Our target is the bacterial UPF0122 protein FXF36_11985.

Here is its sequence: MEDKIKSGYLYDFYGELLTEHQRSVYEMSINDDLSLSEIADSLSISRQAVHDMLKRCDRQLEEYEEKLHLVEKFMNVKADVLRINELTSQAPSKETLAEISQLSTSILEEL

And here is the starting minibinder: SEERLAELAGILLQQRIEDIIEEAGLSREDAAHVAGRFLLAFALERIGDDPELAEVRRKVREYQRIKRFYTEEEQREIARLMGLALAALRRKA

Modelled complex:
Amino acid sequence: MEDKIKSGYLYDFYGELLTEHQRSVYEMSINDDLSLSEIADSLSISRQAVHDMLKRCDRQLEEYEEKLHLVEKFMNVKADVLRINELTSQAPSKETLAEISQLSTSILEEL
Amino acid sequence: SEERLAELAGILLQQRIEDIIEEAGLSREDAAHVAGRFLLAFALERIGDDPELAEVRRKVREYQRIKRFYTEEEQREIARLMGLALAALRRKA
Repeated sequence: MEDKIKSGYLYDFYGELLTEHQRSVYEMSINDDLSLSEIADSLSISRQAVHDMLKRCDRQLEEYEEKLHLVEKFMNVKADVLRINELTSQAPSKETLAEISQLSTSILEEL
Repeated sequence: SEERLAELAGILLQQRIEDIIEEAGLSREDAAHVAGRFLLAFALERIGDDPELAEVRRKVREYQRIKRFYTEEEQREIARLMGLALAALRRKA
């Protein structure tokens, strides 16, 4: 589950940098949840060829993330926003307002 | 005006993200596209289910469905939408 969520963000941010063929195959795996055998049957190629292509796509997406860290930045900001939303649903206090202020600063610094 | 200030904030954030991506070695064209994807994701998380931003949320989702490189006009609209989301975040903080 977590690995599929991370792959979803990697693909969402960087997927258009892959070739159309790579995107087509990768979407069968991620969006359609097809097994290697099912993808291989659909494309009339070997299961090993599908495996190698998907591994290559994963590596390329990961290489972009190693350079850019955009998924990491997004996940950090998302966590802070979720915490702010939780705090604003509570009765205000000096403590909740202070935490909201610090979270807002953290978001601005991450970006 | 408030709308103008929001638009400027979105443009500045867009430029900052594009600069980061270009410094990492991607082309200007790739940087502009990837920055757009990042801004849309961030805007959607910031907006959440806020009813005052329902129209902004709808437009963000429409742009997320585009699976090609964005045009310059689309990139400007994405920056504007992000700016509106940032203005709401600052008011809550």

Every structure and binding effect that follows is a computed estimate, which only experiments could confirm.

## Step 1: R68Q

The R68Q variant, set against the starting design, is predicted to be a much weaker binder. R68 sits in a binder loop and only grazes the target's E16, yet with glutamine there, the binder can no longer be placed reliably on the target. Arginine is positive and glutamate negative, so the replacement may remove an attraction that needs little direct contact. The starting design remains our current lead.

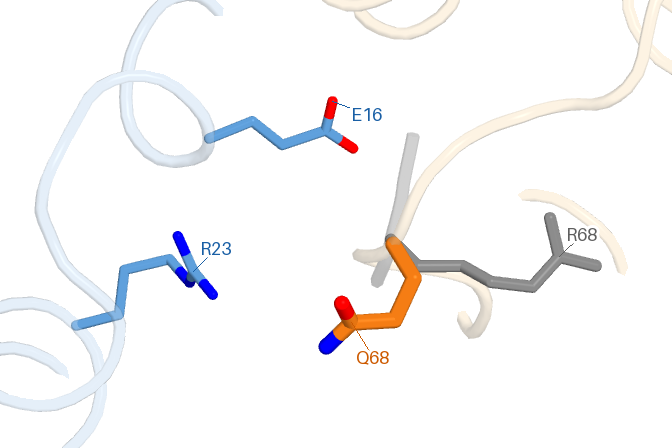
R68Q near target E16 and R23, with the old side chain in gray, the new one in orange and target residues in blue. Throughout, dashed lines are the polar contacts of just the one model drawn; the text follows the consensus of the predictions, so the two can differ.

## Step 2: F42Y

With F42Y applied, predicted binding is roughly maintained. In the binder's second helix, F42 lies against target V77 and L111. Tyrosine keeps V77 and trades L111 for I107, which binder R46 now touches too. The added hydroxyl seems to shuffle contacts across this hydrophobic patch without a net benefit, so we stay with phenylalanine.

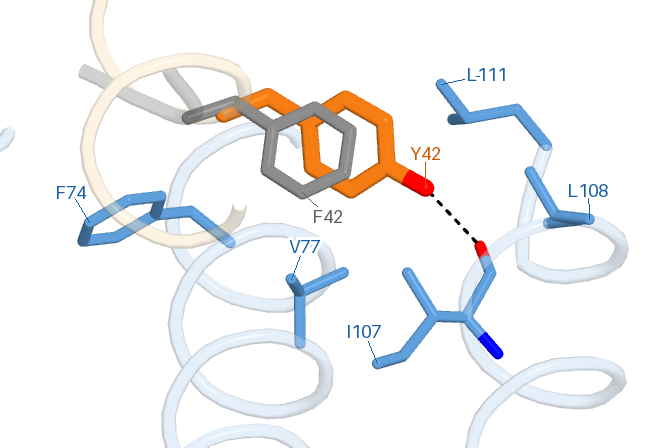
F42Y among target F74, V77, I107, L108 and L111.

## Step 3: R90E

In this binder, R90E reduces predicted binding. R90, in the fourth helix, has no consistent partner on the target in the current lead, but the glutamate variant's position on the target is uncertain. The contacts don't explain this, although reversing a charge could disturb the electrostatics within the binder or between the chains. We keep arginine.

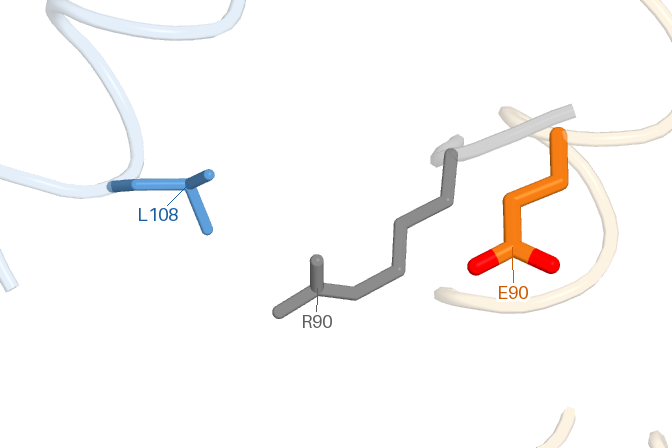
R90E near target L108, with the variant superimposed on the earlier design's pose.

## Step 4: A93S

Looking at A93S, the computed verdict is neutral. A93, the binder's C-terminal residue, brushes target I100. Serine makes no lasting contact, while elsewhere binder A24 picks up target L68. Exchanging small side chains at a loosely engaged chain end probably matters little, and the current lead stands.

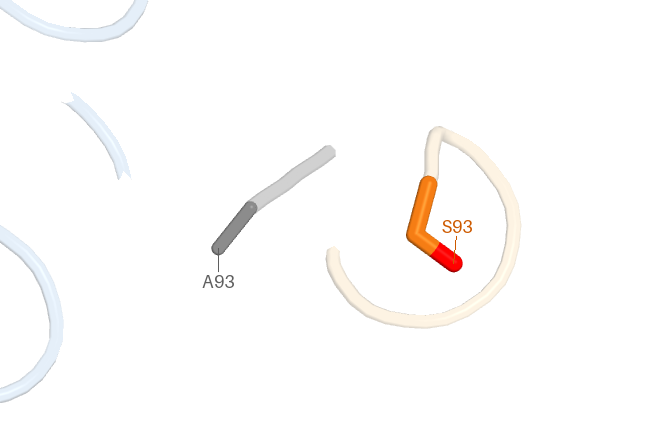
A93S, with the old binder superimposed on the new pose and no target residue near enough to draw.

## Step 5: K67E

It seems from the prediction that the K67E variant binds far less strongly than the current lead. Like its loop neighbor R68, binder K67 makes only glancing contact with target E16. With glutamate, no dependable bound arrangement emerges. A likely reason is that we have turned attraction into repulsion beside an acidic part of the target. Lysine stays.

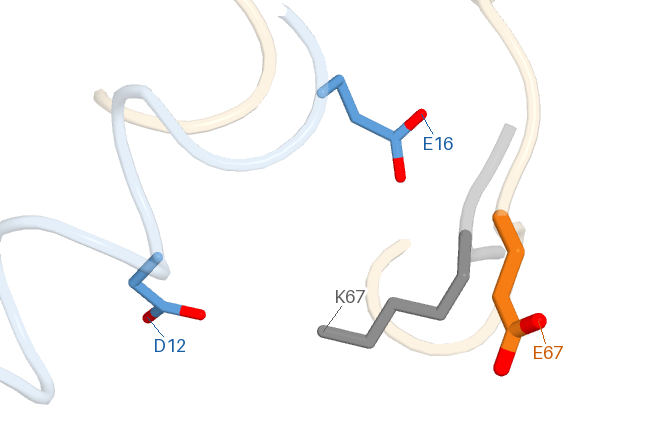
K67E beside target D12 and E16.

## Step 6: F69L

The verdict on F69L is reduced predicted binding. From that same binder loop, F69 rests against target E16 and L17, whereas the leucine variant has no clearly defined docking position. Leucine is still hydrophobic, which suggests that the reach or flat face of the ring matters here. We retain F69.

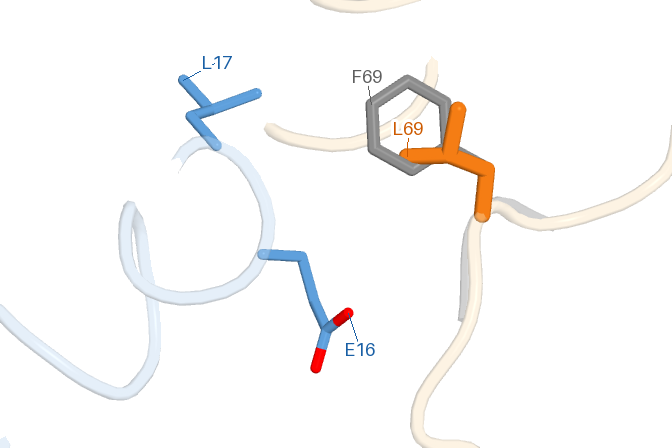
F69L next to target E16 and L17.

## Step 7: A41V

The A41V variant, set against the current lead, is expected to be a weaker binder. A41, in the binder's second helix, nestles against target F13 and F74. With valine, the complex is too uncertain for us to read new contacts. Valine branches right beside the backbone, so it may crowd those rings, and it also suits a helix less well than alanine. We leave this replacement behind.

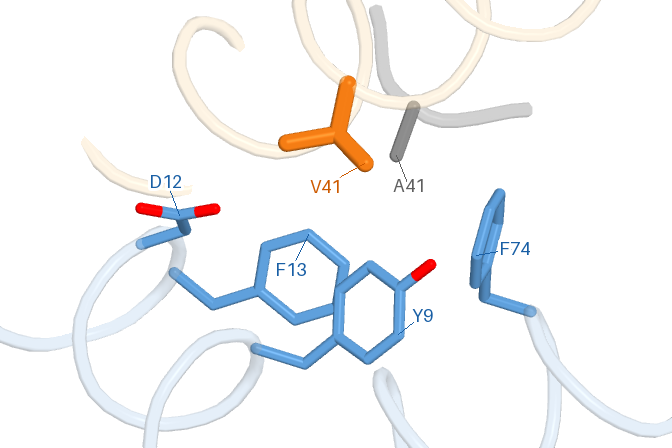
A41V with target Y9, D12, F13 and F74.

## Step 8: E45Q

With E45Q applied, modelled binding is reduced. One turn further along the helix, binder E45 lies alongside target F74 and K78. Glutamine has nearly the same shape, yet the variant cannot be positioned with any assurance. That points to the negative charge, which plausibly complements the target's lysine. We hold on to glutamate.

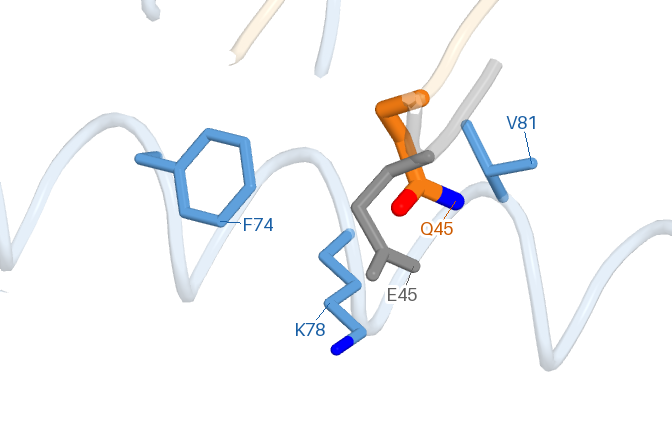
E45Q alongside target F74, K78 and V81.

## Step 9: H33F

In this binder, H33F sharply reduces predicted binding. H33, early in the second helix, contacts target E16, and phenylalanine leaves the binding mode unresolved. Histidine can donate a hydrogen bond to a carboxylate and phenylalanine cannot, so a nonpolar ring is probably a poor neighbor for this acid. Histidine remains.

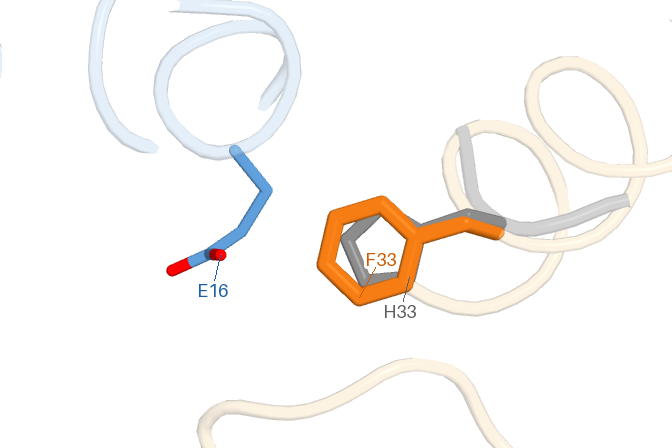
H33F beside target E16.

## Step 10: A24F

Looking at A24F, the predicted verdict is strongly unfavorable. A24, near the end of the binder's first helix, sits against target K67. The phenylalanine variant gives no trustworthy picture of the complex, perhaps because a bulky ring cannot fit where a methyl group lets the chains approach closely. The current lead is unchanged.

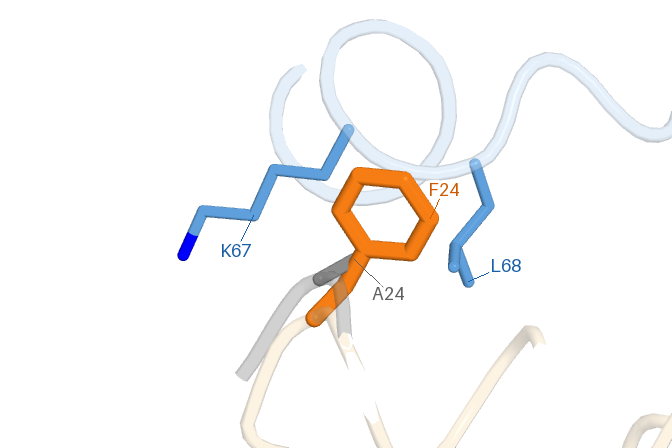
A24F near target K67 and L68.

## Step 11: I21F

It seems that the I21F variant, as modelled, binds much less strongly than the current lead. I21, also in the binder's first helix, fits against target L68 and L70. With phenylalanine, the binder's placement becomes doubtful. Both side chains are hydrophobic, so I read this as a likely problem of size and shape between the two leucines. We keep isoleucine.

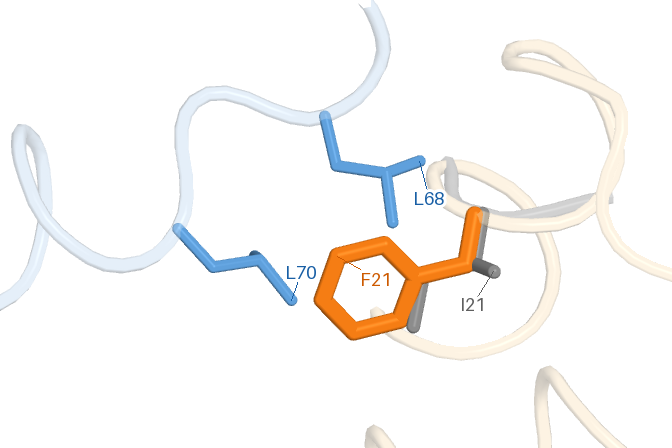
I21F with target L68 and L70, the variant overlaid on the earlier design's pose.

## Step 12: F69P

The computed verdict on F69P is greatly reduced binding. We again remove the binder ring that meets target E16 and L17, and again get no reliable complex. Proline offers even less reach than leucine and constrains the backbone, so it might also distort the loop carrying binder K67 and R68. F69 stays in place.

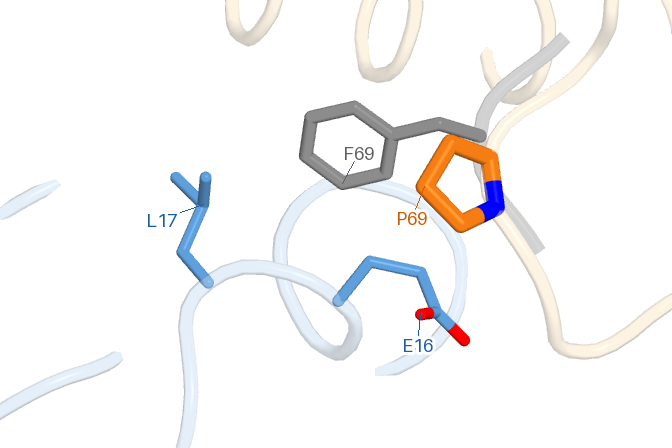
F69P next to target E16 and L17.

## Step 13: F42V

The F42V variant, set against the current lead, is predicted to be a far stronger binder. Where phenylalanine touches target V77 and L111, valine touches only L111, but nearby, binder E45 gains a salt bridge to target K78.

Recall that tyrosine, another large ring, makes little difference here. A smaller side chain may let the second helix settle more favorably and bring the charges together, which would also fit the cost of E45Q. Notice that a residue can touch less of the target while the design as a whole ranks higher. This variant becomes the current lead.

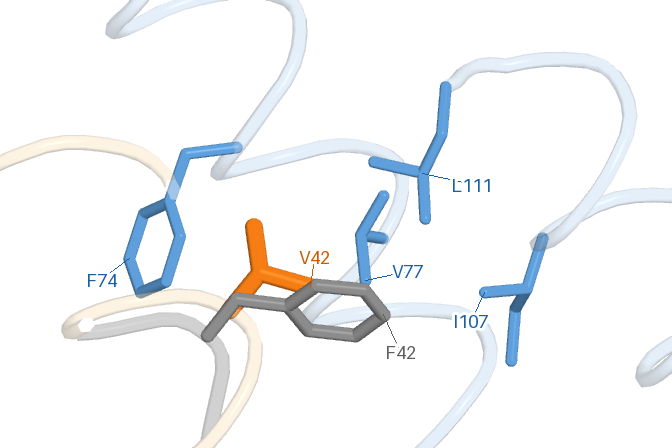
F42V among target F74, V77, I107 and L111.

## Step 14: L26Y

With L26Y applied to our new lead, binding is expected to be reduced. L26, in the loop after the binder's first helix, contacts target Y64 and L68. Tyrosine keeps both and adds target K67, but binder F69 loses target L17. The larger side chain may nudge the binder enough to loosen another part of the interface. We continue with leucine.

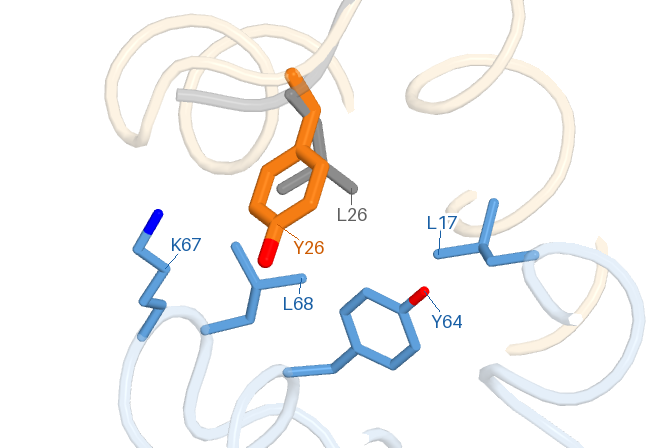
L26Y with target L17, Y64, K67 and L68.

## Step 15: R46I

In this binder, R46I boosts predicted binding. R46, in the second helix, has no persistent target contact. Isoleucine just reaches target V81, while binder H33 loses a hydrogen bond to target E16. These contacts hardly account for the gain, though a nonpolar side chain may suit this largely hydrophobic stretch better than a charged one. We carry R46I forward together with F42V.

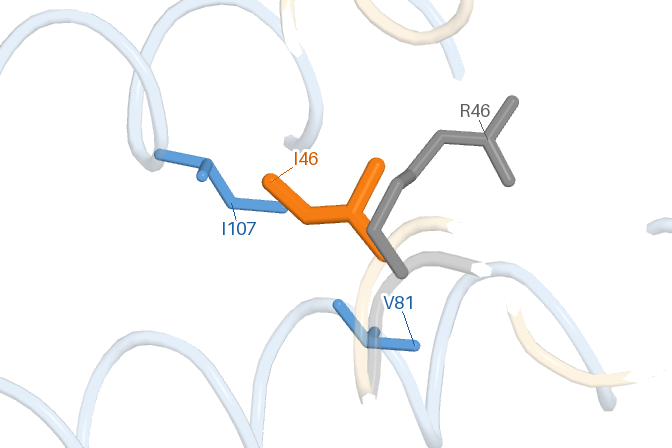
R46I near target V81 and I107.

## Step 16: F69Y

Looking at F69Y, the modelled verdict is neutral. Binder F69 contacts target E16 and L17, and tyrosine retains only E16. Since leucine and proline both fare worse than phenylalanine, an aromatic ring appears to be the useful feature at this loop position. The hydroxyl brings no clear advantage, so we keep F69.

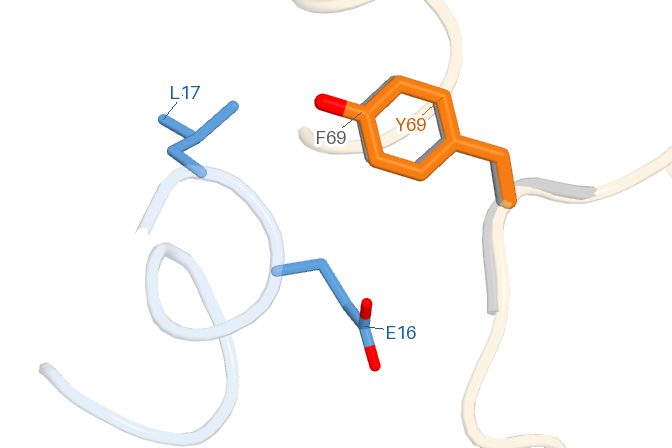
F69Y next to target E16 and L17.

## Step 17: A41R

It seems from the prediction that the A41R variant binds about as strongly as the current lead. Arginine preserves alanine's contacts with target F13 and F74, adds target Y9 and forms a salt bridge with target D12. Binder E45 also reaches target V81.

The cost of ordering and partly burying a long, charged side chain may cancel those gains. Unlike valine, which we saw in the starting design, arginine is unbranched near the backbone, so shape there may matter more than overall size. Alanine stays.

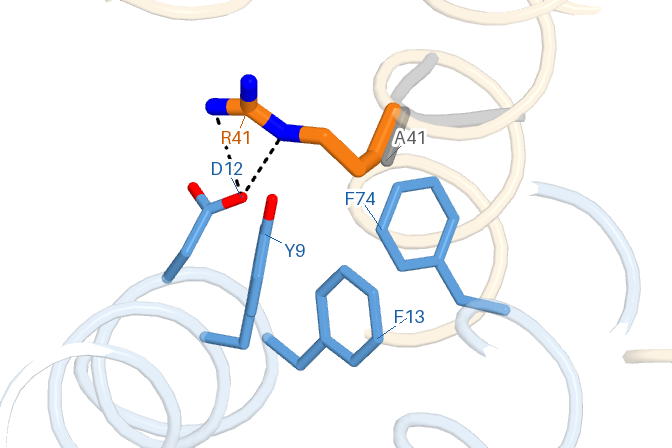
A41R with target Y9, D12, F13 and F74.

## Step 18: K92I

The verdict on K92I is essentially unchanged predicted binding. K92, in the binder's fourth helix, skims target I84, I100, S101 and S104, while isoleucine rests more firmly against S104 alone. Trading diffuse contact for a more focused one appears to be an even exchange, and we do not adopt it.

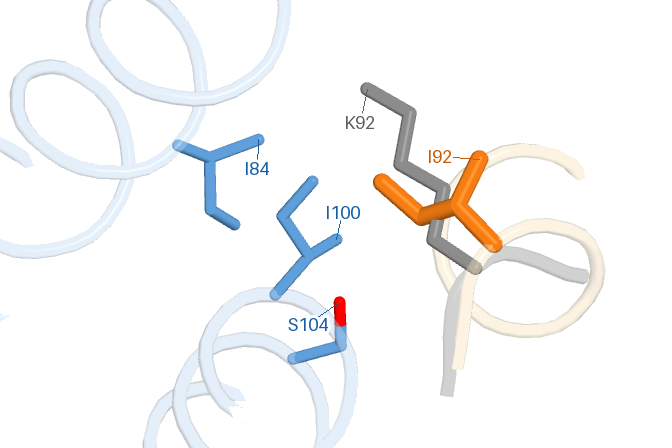
K92I near target I84, I100 and S104.

## The design and its lessons

The best design in this series carries F42V and R46I. Its predicted binding is far better than that of the starting design, and its interface is modelled with confidence.

Here is its sequence: SEERLAELAGILLQQRIEDIIEEAGLSREDAAHVAGRFLLAVALEIIGDDPELAEVRRKVREYQRIKRFYTEEEQREIARLMGLALAALRRKA

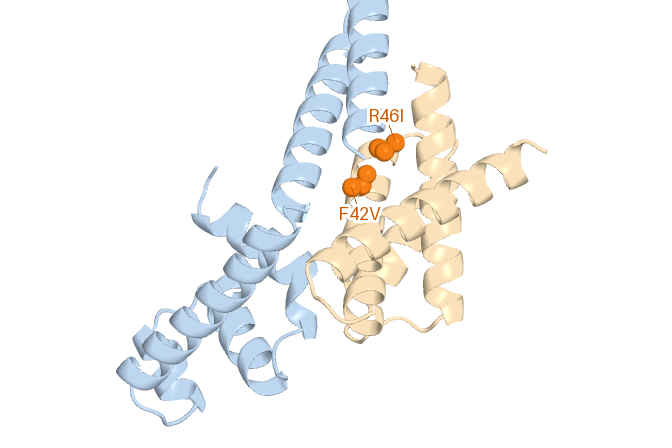
The whole final complex, with the target in pale blue, the binder in pale orange and the side chains changed by F42V and R46I as orange spheres.

So what does this target want? In the modelled complex, the binder's second helix carries much of the interface. Binder F38 lies among target F13, L70, K73, F74 and L111, and binder V34 meets target Y14 and L17. Salt bridges flank this center, from binder R37 to target D12 and from binder E45 to target K78. From the binder's first helix, L13 touches target L111 and R16 hydrogen-bonds to its backbone. From the fourth, L89 meets target S104, I107 and L108, with binder R90 also against L108. Of these binder positions, only 45 and 90 are varied here, so the case for the others rests on contacts alone.

Along the second helix, the predictions favor compact valine over an aromatic ring at 42, a negative charge at 45 and isoleucine over arginine at 46. They prefer polar histidine to phenylalanine at 33, and alanine suffices at 41, where arginine is tolerated. Facing the target's Y64 to L70 stretch, they favor aliphatic side chains at binder 21 and 26 and a small one at 24. Near target E16, they favor positive charges at binder 67 and 68 and an aromatic ring at 69.

They argue against bulky rings at binder 21, 24 and 26, valine at 41, and leucine or proline at 69. They also disfavor neutralizing binder 45 or 68 and reversing the charge at 67 or 90, even where the side chain makes little direct contact with the target.